Biochemist: The target is protein-glutamate methylesterase from Sulfuricurvum: MNISSLILIGASTGGPGRIYSILSALESHFVGSVVIAQHMSAPFIPSFINQLQSIVSLPIISVNEPQKIKRAHIYVCSVTSELVLKGGEVWIEPMEEGDYPYNPQIDRLFASASSLPASMRRLGIILTGIGDDGALGALSLYESGGECLFESEESSIVYGMPRRAKELVSNAHVAGIVEIIERIKDFGGCRV

The starting binder is this nanobody, numbered sequentially rather than by an antibody scheme: QVQLVESGGGLVQPGGSLRLSCAASGFTLSDYDMGWFRQDPGKEREFVAALGPIFGLTAYADSVKGRFTISRDNAKNTLYLQMNNPKPEDTAVYYCARWKDPFNILNPENVDYWGQGTQVTVSS

The predicted pose of the binder on its target:
């Protein structure tokens, strides 16, 4: 396995601005693997990726077919996707889904990370958004030994998803966007 | 009361250009997913383009990508469709639309307000 740190980011209302701030702060020596599930209609995903790619030097990969997770790469879910271990390598794969009202589902992404080896460093982040998607997935990740970090009320545009996540994972850290960025950089920093 | 009023339709030659306008009243246009559909006689309305409220994200039907551009002017509360290099197949009635549910923008059943439509005819 050639990745050492996996960072999952879930967001809804207000999320694109937060994701823009996070990605614009990543420097060329960042070696973490980042997977993003931002609630939006799938036809908007290409425009979103194009805007994000203009402000970050790391490659951004759209997940519309199975992708191997690599160091220093960013993956944006076009549809509900799940992490899976195949031949000792971590992959992300699009999933068939029913009539769930939000795309992509954050719960399924986060819950799928709970099945990865306990020795793998995993950080689940829930940012601003309406509703409670991601809260159950964050609980699964936390119970499997992953770390969780939720956006604070003061930082959130809509304090729904991070509030619900904190209610289920009461021991998880809560932080504003500035501290969240610092924790991401530390988690996925370069090893000498 | 929510209203959407299209203008700017008419006759255009292939390879020319035309700009459609949709003046919105009764709501702030930039708070919603807004867009354009088109309809041939006897057919269902077909998605053309959408513009989201956050970051101005855009989506286009494959048949118009690279030729049509959706935009808005927030000060005028007006949505635009710039139609460059139109083809005879683009002949249709064009409708301005506001979505009630942004998570399936291709389905016209998710539109809660329509304009009256404006005819675009591309001569061949």
């Amino acid at each position: 396995m050639n990745i050492s740190s996996l960072i999952l980011i879930g967001a809804s209302t207000g999320g694109p601005g937060r994701i823009y701030s996070i990605l614009s702060a990543l420097e060329s020596h960042f070696v973490g693997s980042v997977v993003i599930a931002q609630h939006m209609s799938a036809p908007f995903i290409p425009s979103f990726i194009n805007q994000l790619q203009s402000i970050v030097s790391l490659p951004i990969i759209s997940v519309n077919e199975p992708q191997k997770i690599k160091r220093a790469h960013i993956y944006v879910c076009s549809v509900t996707s799940e992490l899976v271990l195949k031949g000792g390598e971590v992959w992300i794969e699009p999933m068939e889904e029913g009539d769930y009202p939000y795309n992509p589902q954050i719960d399924r992404l986060f819950a799928s990370a709970s099945s990865l080896p306990a020795s793998m460093r995993r950080l689940g982040i829930i940012l601003t958004g309406i509703g409670d998607d991601g809260a159950l997935g964050a609980l699964s990740l936390y119970e499997s030994g992953g770390e969780c970090l939720f956006e604070s009320e003061e930082s959130s545009i809509v304090y729904g998803m991070p509030r619900r996540a904190k209610e289920l994972v009461s021991n998880a850290h809560v932080a504003g966007i500035v501290e969240i960025i610092e924790r991401i950089k530390d988690f996925g920093g370069c090893r000498v | 009361q929510v209203q959407l009023v299209e203008s700017g339709g008419g006759l255009v030659q292939p390879g020319g250009s035309l700009r459609l306008s949709c003046a919105a009243s009764g709501f702030t246009l930039s708070d919603y997913d807004m867009g354009w559909f088109r309809q041939d006689p006897g057919k269902e309305r077909e998605f053309v383009a959408a513009l989201g409220p956050i970051f101005g994200l855009t989506a286009y039907a494959d048949s118009v990508k690279g030729r049509f551009t959706i935009s808005r002017d927030n000060a005028k509360n007006t949505l635009y469709l710039q139609m460059n290099n139109p083809k005879p197949e683009d002949t249709a009635v064009y409708y301005c639309a506001r979505w009630k549910d942004p998570f399936n923008i291709l389905n016209p059943e998710n539109v809660d307000y329509w304009g009256q439509g404006t005819q675009v005819t591309v001569s061949s």

Structural biologist: All the structures, and every verdict on whether a substitution helps or hurts binding, are computed rather than measured.

Biochemist: What happens if the binder takes Leu57 to Lys and Phe103 to Trp?

Structural biologist: Leu57, in CDR2, rests against the target's Met40, Phe44, Ser47, Phe48 and Gln51, while Phe103, in CDR3, meets its His39 and Tyr102. Predicted binding is sharply reduced, and no reliable pose emerges. A charge in that largely oily patch is probably costly, though the bigger ring may contribute.

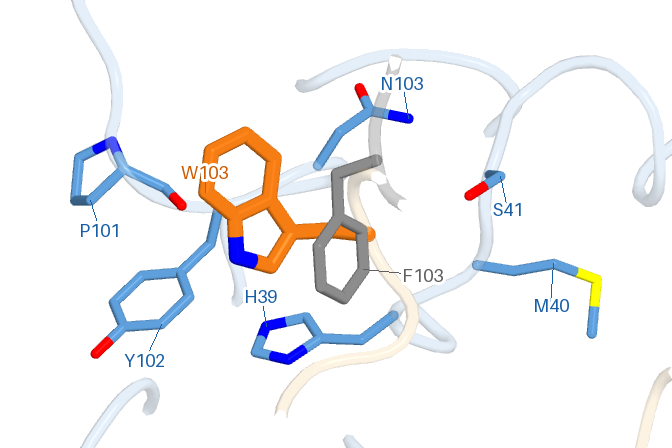
Binder Phe103 to Trp, with the old side chain gray, the new one orange, and target residues including His39 and Tyr102 blue. Here and below, any dashes link polar atoms that lie close in one sampled model; the text counts only contacts that most of the models share.

Biochemist: How about Leu57 to Phe with Leu106 to Ser?

Structural biologist: Leu57 covers the patch around target Phe44, and Leu106, in CDR3, leans on target Pro43. The mutant ranks far worse and cannot be placed with confidence. Phenylalanine may fit the patch poorly, or serine may give up useful nonpolar contact.

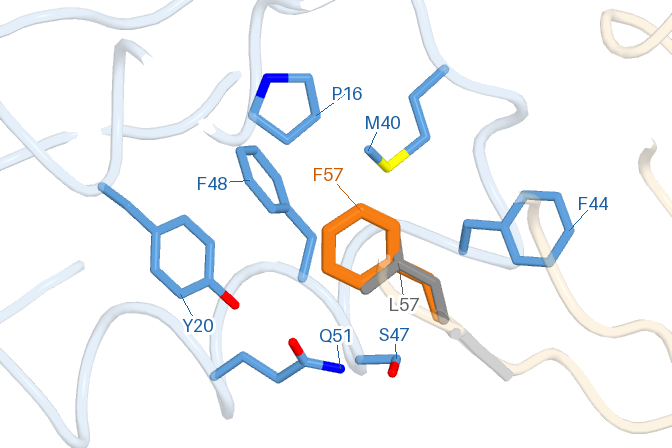
Binder Leu57 to Phe, with target Met40, Phe44, Phe48 and Gln51.

Biochemist: And Asp33 to Ser with Ala59 to Phe?

Structural biologist: Asp33, in CDR1, only grazes target Phe44, whereas Ala59, in CDR2, sits against target Pro43 and Phe44. The modelled interaction gets much weaker, leaving no dependable arrangement. I suspect a ring cannot fit where alanine's methyl group does.

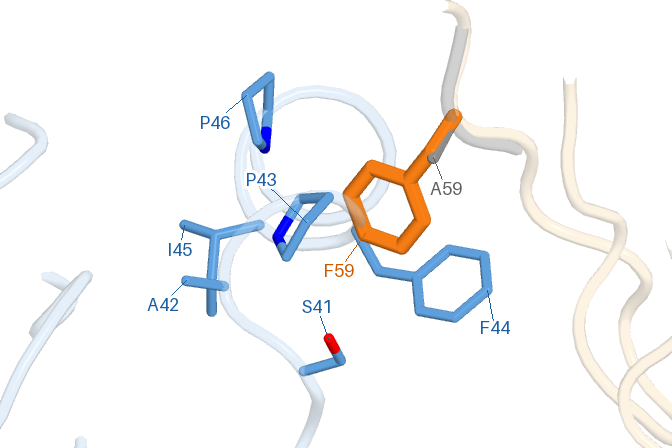
Binder Ala59 to Phe, overlaid on the earlier pose near target Pro43 and Phe44.

Biochemist: What of Leu57 to Glu with Thr58 to Ile?

Structural biologist: Leu57 lies against target Phe44 and Phe48, and the backbone of neighbouring Thr58 hydrogen-bonds to target Ser47. The pair is expected to hurt badly. The pose is uncertain, but stripping water from a carboxylate to put it against those rings is a plausible penalty.

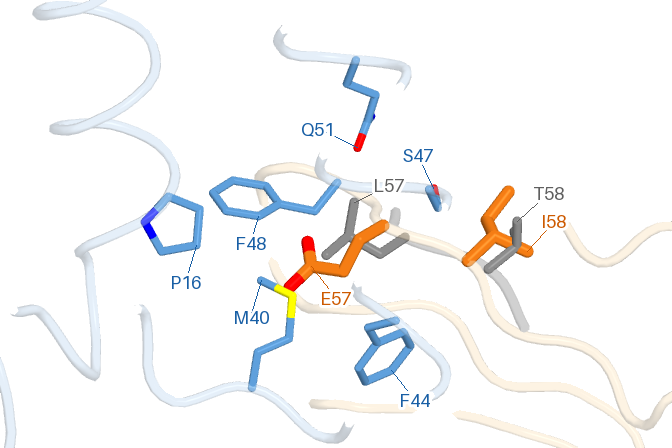
Binder Leu57 to Glu and Thr58 to Ile, with target Phe44, Ser47 and Phe48.

Biochemist: What does Asp33 to Gly do alone?

Structural biologist: The aspartate has just that glancing contact with target Phe44. Predicted binding is improved, and this mutant replaces the start as the baseline. Gly33 makes no lasting contact, but binder Phe103 trades target Tyr102 for Pro16 and a backbone-to-backbone hydrogen bond with Ser41. Binder Leu106 also reaches Ser41, while binder Ile105 leaves target Pro43. Removing the side chain may let CDR3 settle differently.

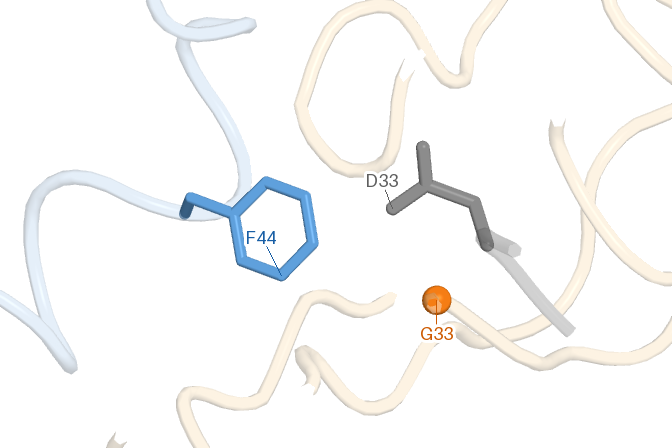
Binder Asp33 to Gly, beside target Phe44.

Biochemist: From there, how do Phe55 to Leu and Leu106 to Thr fare?

Structural biologist: Phe55, in CDR2, covers target Pro16, Gly17 and Tyr20, with its backbone bonded to Gln51. Leu106 touches target Ser41 and Pro43. The mutant ranks worse. Leu55 keeps only Pro16, and Thr106 scarcely reaches Pro43. Binder Phe103 moves to target His39, losing Pro16, Met40 and the backbone pairing with Ser41. Trimming both side chains may loosen the fit.

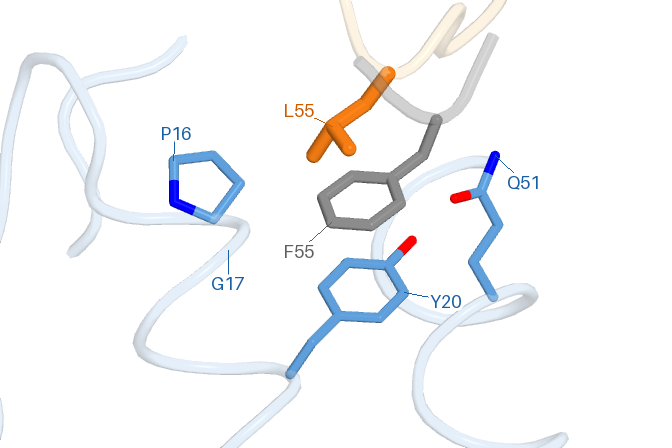
Binder Phe55 to Leu, with target Pro16, Gly17, Tyr20 and Gln51.

Biochemist: Suppose the substitutions are Ala59 to Ile and Leu106 to Ile?

Structural biologist: Both original residues touch target Pro43, with Ala59 also on Phe44 and Leu106 on Ser41. Predicted binding is greatly reduced, with no convincing pose. Isoleucine branches close to the backbone, which could crowd either site.

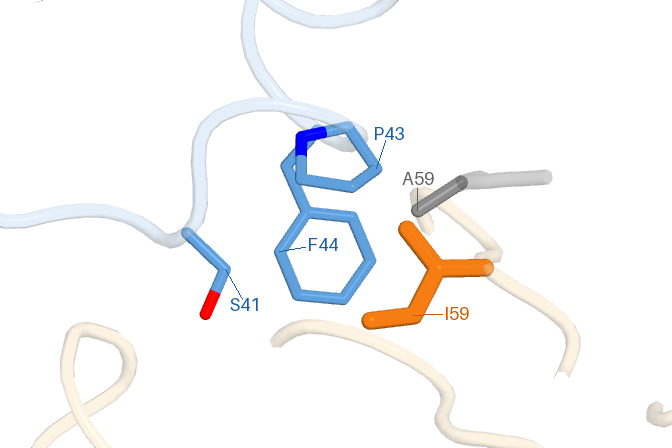
Binder Ala59 to Ile, near target Ser41, Pro43 and Phe44.

Biochemist: And Gly52 to Ile with Leu57 to Thr?

Structural biologist: Gly52, in CDR2, brushes target Phe44, part of the patch beneath Leu57. This ranks far below the baseline, and its placement is unresolved. Isoleucine may need too much room, while the shorter, more polar threonine may cover the patch poorly.

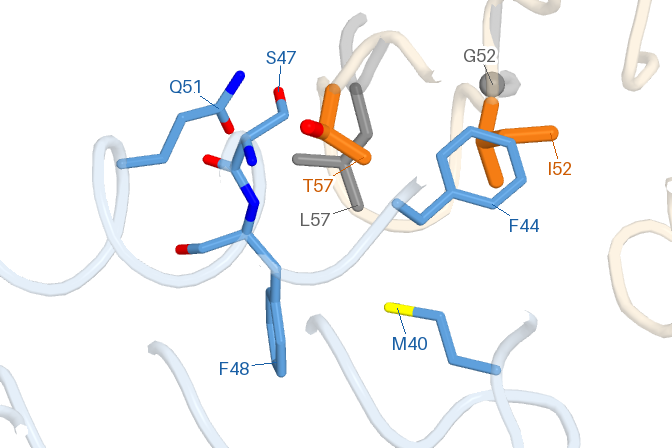
Binder Leu57 to Thr and Gly52 to Ile, overlaid on the earlier pose with target Met40, Phe44 and Phe48.

Biochemist: What about Phe55 to Leu with Phe103 to Tyr?

Structural biologist: Phe55 spans target Pro16, Gly17 and Tyr20. Phe103 nestles against target Pro16, Met40 and Phe44, its backbone bonded to Ser41. The modelled interaction gets stronger, so both substitutions join Gly33 in the baseline. Tyr103 preserves those contacts, and Leu55 keeps Pro16 and the backbone bond to target Gln51. Binder Ile105 takes over target Pro43 from Leu106. Since Leu55 also appears in a poorer mutant, its partner seems to matter, but the contacts don't explain the gain.

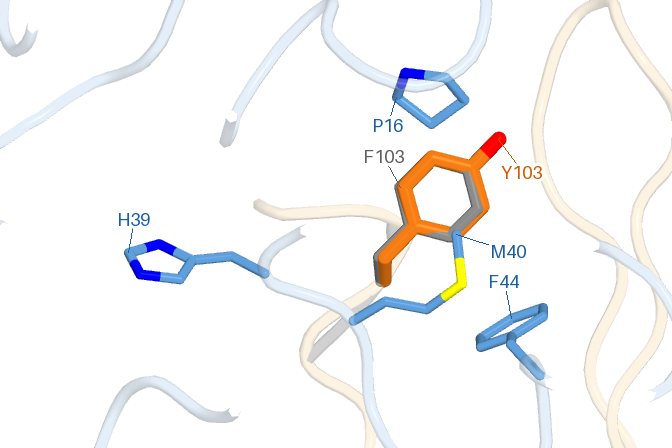
Binder Phe103 to Tyr, with target Pro16, His39, Met40 and Phe44.

Biochemist: How do Asp101 to Asn and Tyr103 to His compare?

Structural biologist: Asp101, in CDR3, skims target Tyr102, and Tyr103 sits on target Pro16, Met40 and Phe44. Together the substitutions are expected to hurt greatly. Asn101 has no stable contact. His103 shifts to target His39 and Tyr102, keeping a hydrogen bond to Ser41 but losing the backbone pairing. Binder Asn104 also loses its bond to the backbone of target Pro101. A smaller, more polar ring may anchor the loop poorly, though the lost charge could matter too.

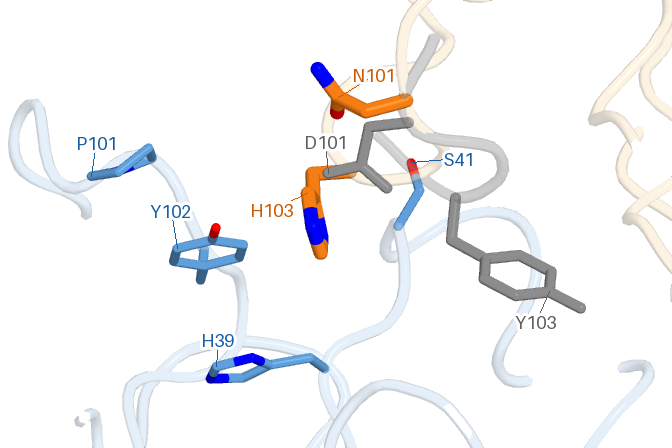
Binder Tyr103 to His and Asp101 to Asn, with the old binder overlaid on the new pose near target His39, Ser41 and Tyr102.

Biochemist: What follows from Ala59 to Met with Ile105 to Val?

Structural biologist: Both original residues meet target Pro43 and Phe44, and Ile105, in CDR3, also touches Ser41 and bonds to it through its backbone. The mutant ranks much worse, without a trustworthy pose. Every larger residue so far at binder position 59 accompanies a steep drop, suggesting tight space, although none comes alone.

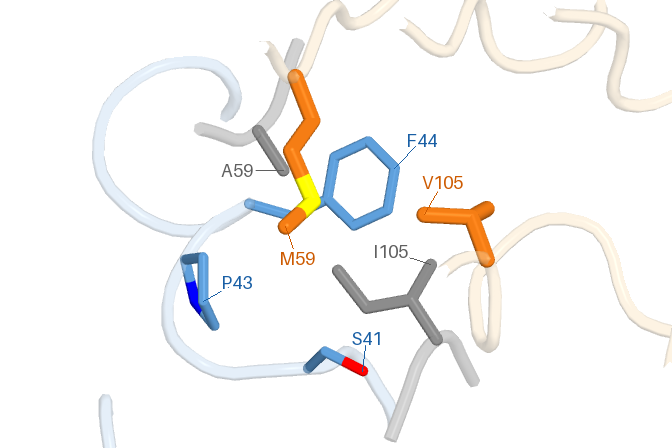
Binder Ile105 to Val and Ala59 to Met, with target Ser41, Pro43 and Phe44.

Biochemist: And Leu57 to Ser with Ile105 to Gln?

Structural biologist: Leu57 now contacts target Phe44, Ser47, Phe48 and Gln51, and Ile105 lies along target Ser41, Pro43 and Phe44. Predicted binding is reduced. Ser57 retains Phe48 and hydrogen-bonds to Gln51, but Gln105 hardly meets Ser41. The new bonds apparently fail to repay the lost hydrophobic cover on Phe44.

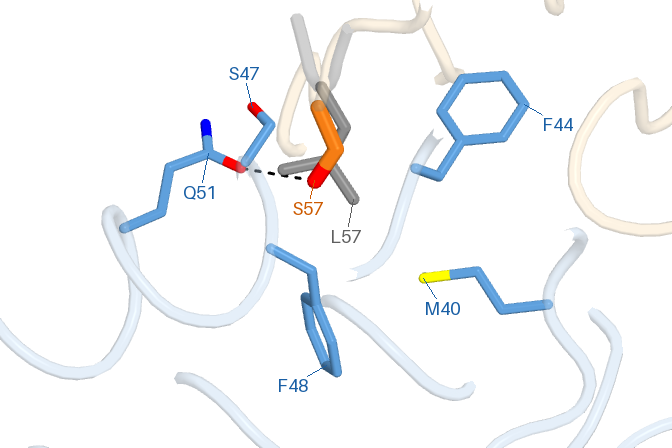
Binder Leu57 to Ser, with target Phe44, Phe48 and Gln51.

Biochemist: What about Asp101 to Tyr with Ile105 to Phe?

Structural biologist: Asp101 lightly touches target Tyr102, while Ile105 fits against target Ser41, Pro43 and Phe44. The modelled interaction becomes far weaker. The added rings might crowd CDR3, but there is no reliable pose to show it.

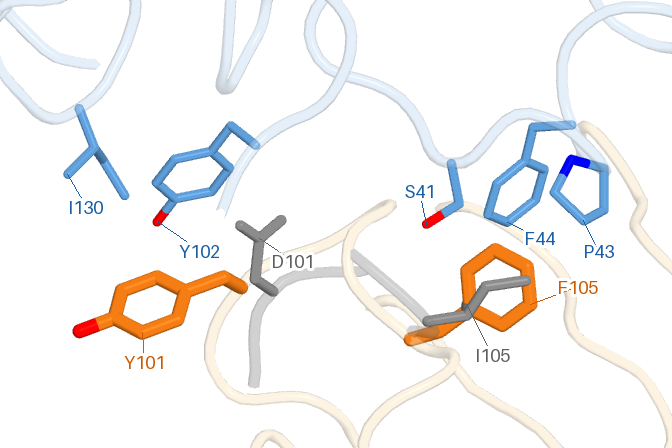
Binder Ile105 to Phe and Asp101 to Tyr, near target Pro43, Phe44 and Tyr102.

Biochemist: How about Gly52 to Ser with Leu55 to Trp?

Structural biologist: Gly52 just reaches target Phe44, and Leu55 contacts target Pro16, its backbone bonded to Gln51. This ranks worse. Ser52 presses on Phe44, and Trp55 spreads over target Pro16, Gly17 and Tyr20, but the Gln51 bond goes. Binder Tyr103 also loses Pro16 and its bonds to target Ser41. Extra contact in CDR2 seems to come at CDR3's expense.

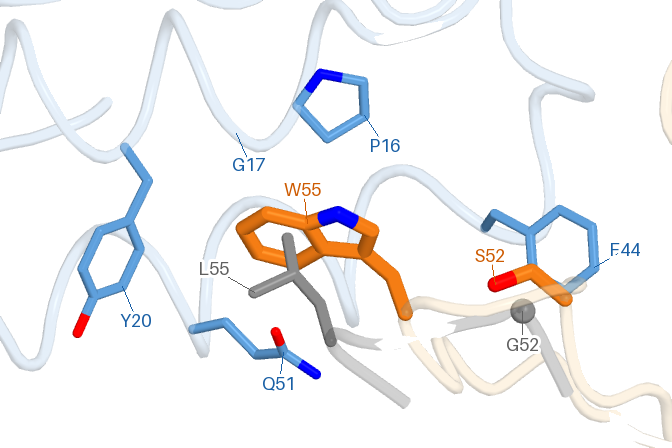
Binder Leu55 to Trp and Gly52 to Ser, with target Pro16, Tyr20 and Phe44.

Biochemist: What does Pro53 to Leu do?

Structural biologist: This CDR2 proline has no persistent contact with the target. Predicted binding is severely reduced, and the binder finds no clear placement. Proline restricts the backbone, so it may hold the loop in shape for its neighbours.

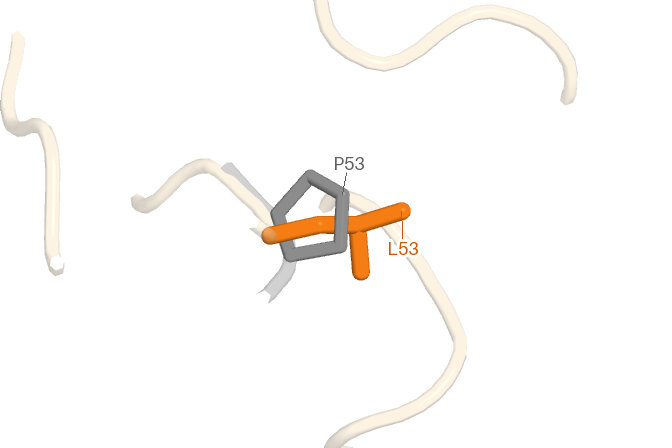
Binder Pro53 to Leu, with no target residue close enough to draw.

Biochemist: And Ile54 to Glu with Asp101 to Glu?

Structural biologist: Ile54, in CDR2, makes no consistent contact, and Asp101 only brushes target Tyr102. The pair is expected to help and enters the baseline. Glu54 lies against target Gly14 and Pro16 and hydrogen-bonds to the Gly17 backbone. Glu101 bonds to target Thr13 and rests on Tyr102. Gly17 lies near a helix's start, where free backbone NH groups can welcome a carboxylate, and Glu101's extra length probably improves its reach. Either could account for the gain.

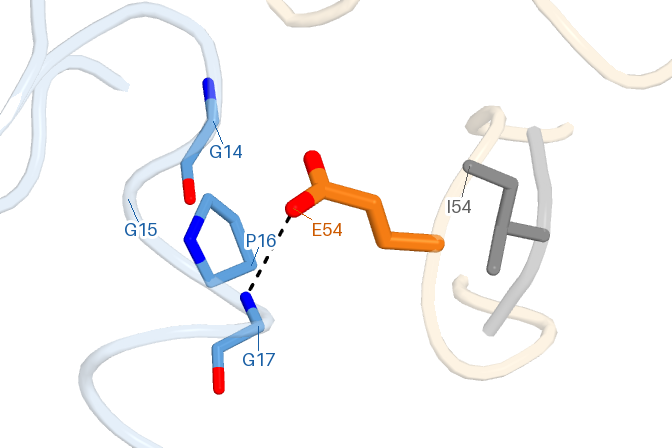
Binder Ile54 to Glu, with target Gly14, Gly15, Pro16 and Gly17.

Biochemist: Which design is best overall?

Structural biologist: That one, combining Asp33 to Gly, Ile54 to Glu, Phe55 to Leu, Asp101 to Glu and Phe103 to Tyr. It ranks far better than the start, with a confidently predicted interface. Its sequence is: QVQLVESGGGLVQPGGSLRLSCAASGFTLSDYGMGWFRQDPGKEREFVAALGPELGLTAYADSVKGRFTISRDNAKNTLYLQMNNPKPEDTAVYYCARWKEPYNILNPENVDYWGQGTQVTVSS

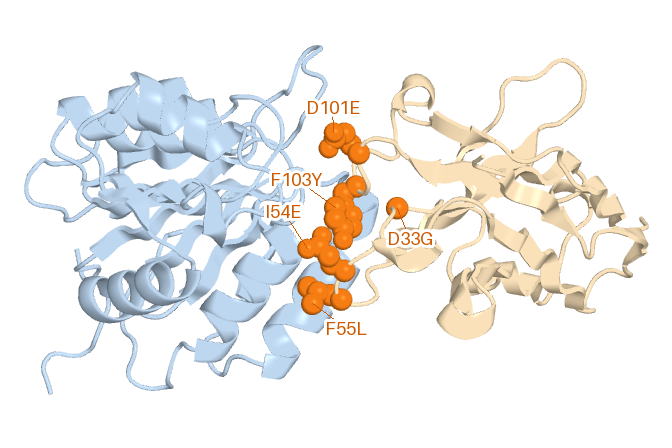
The final complex, with the target pale blue, the binder pale orange, and side chains that differ from the start as orange spheres.

Biochemist: So what does this target want from a binder?

Structural biologist: The predictions favor closely fitted nonpolar cover around target Phe44, supplied by binder Ala50, Leu57, Ala59 and Ile105, with Leu106 alongside. They favor an aromatic residue like Tyr103 against target Pro16, Met40 and Phe44, and backbone hydrogen bonds to target Ser41 and Ser47. Nearby, binder Leu55 covers target Pro16 and Tyr20, while Glu54 and Glu101 bond to target Gly17 and Thr13, respectively.

Binder Gly33 and Pro53 are preferred despite lacking steady contacts, and only they are supported by single substitutions. The paired substitutions argue, less firmly, against charge or a different shape at binder position 57, extra bulk at 52 or 59, histidine at 103, and replacing Ile105 or Leu106.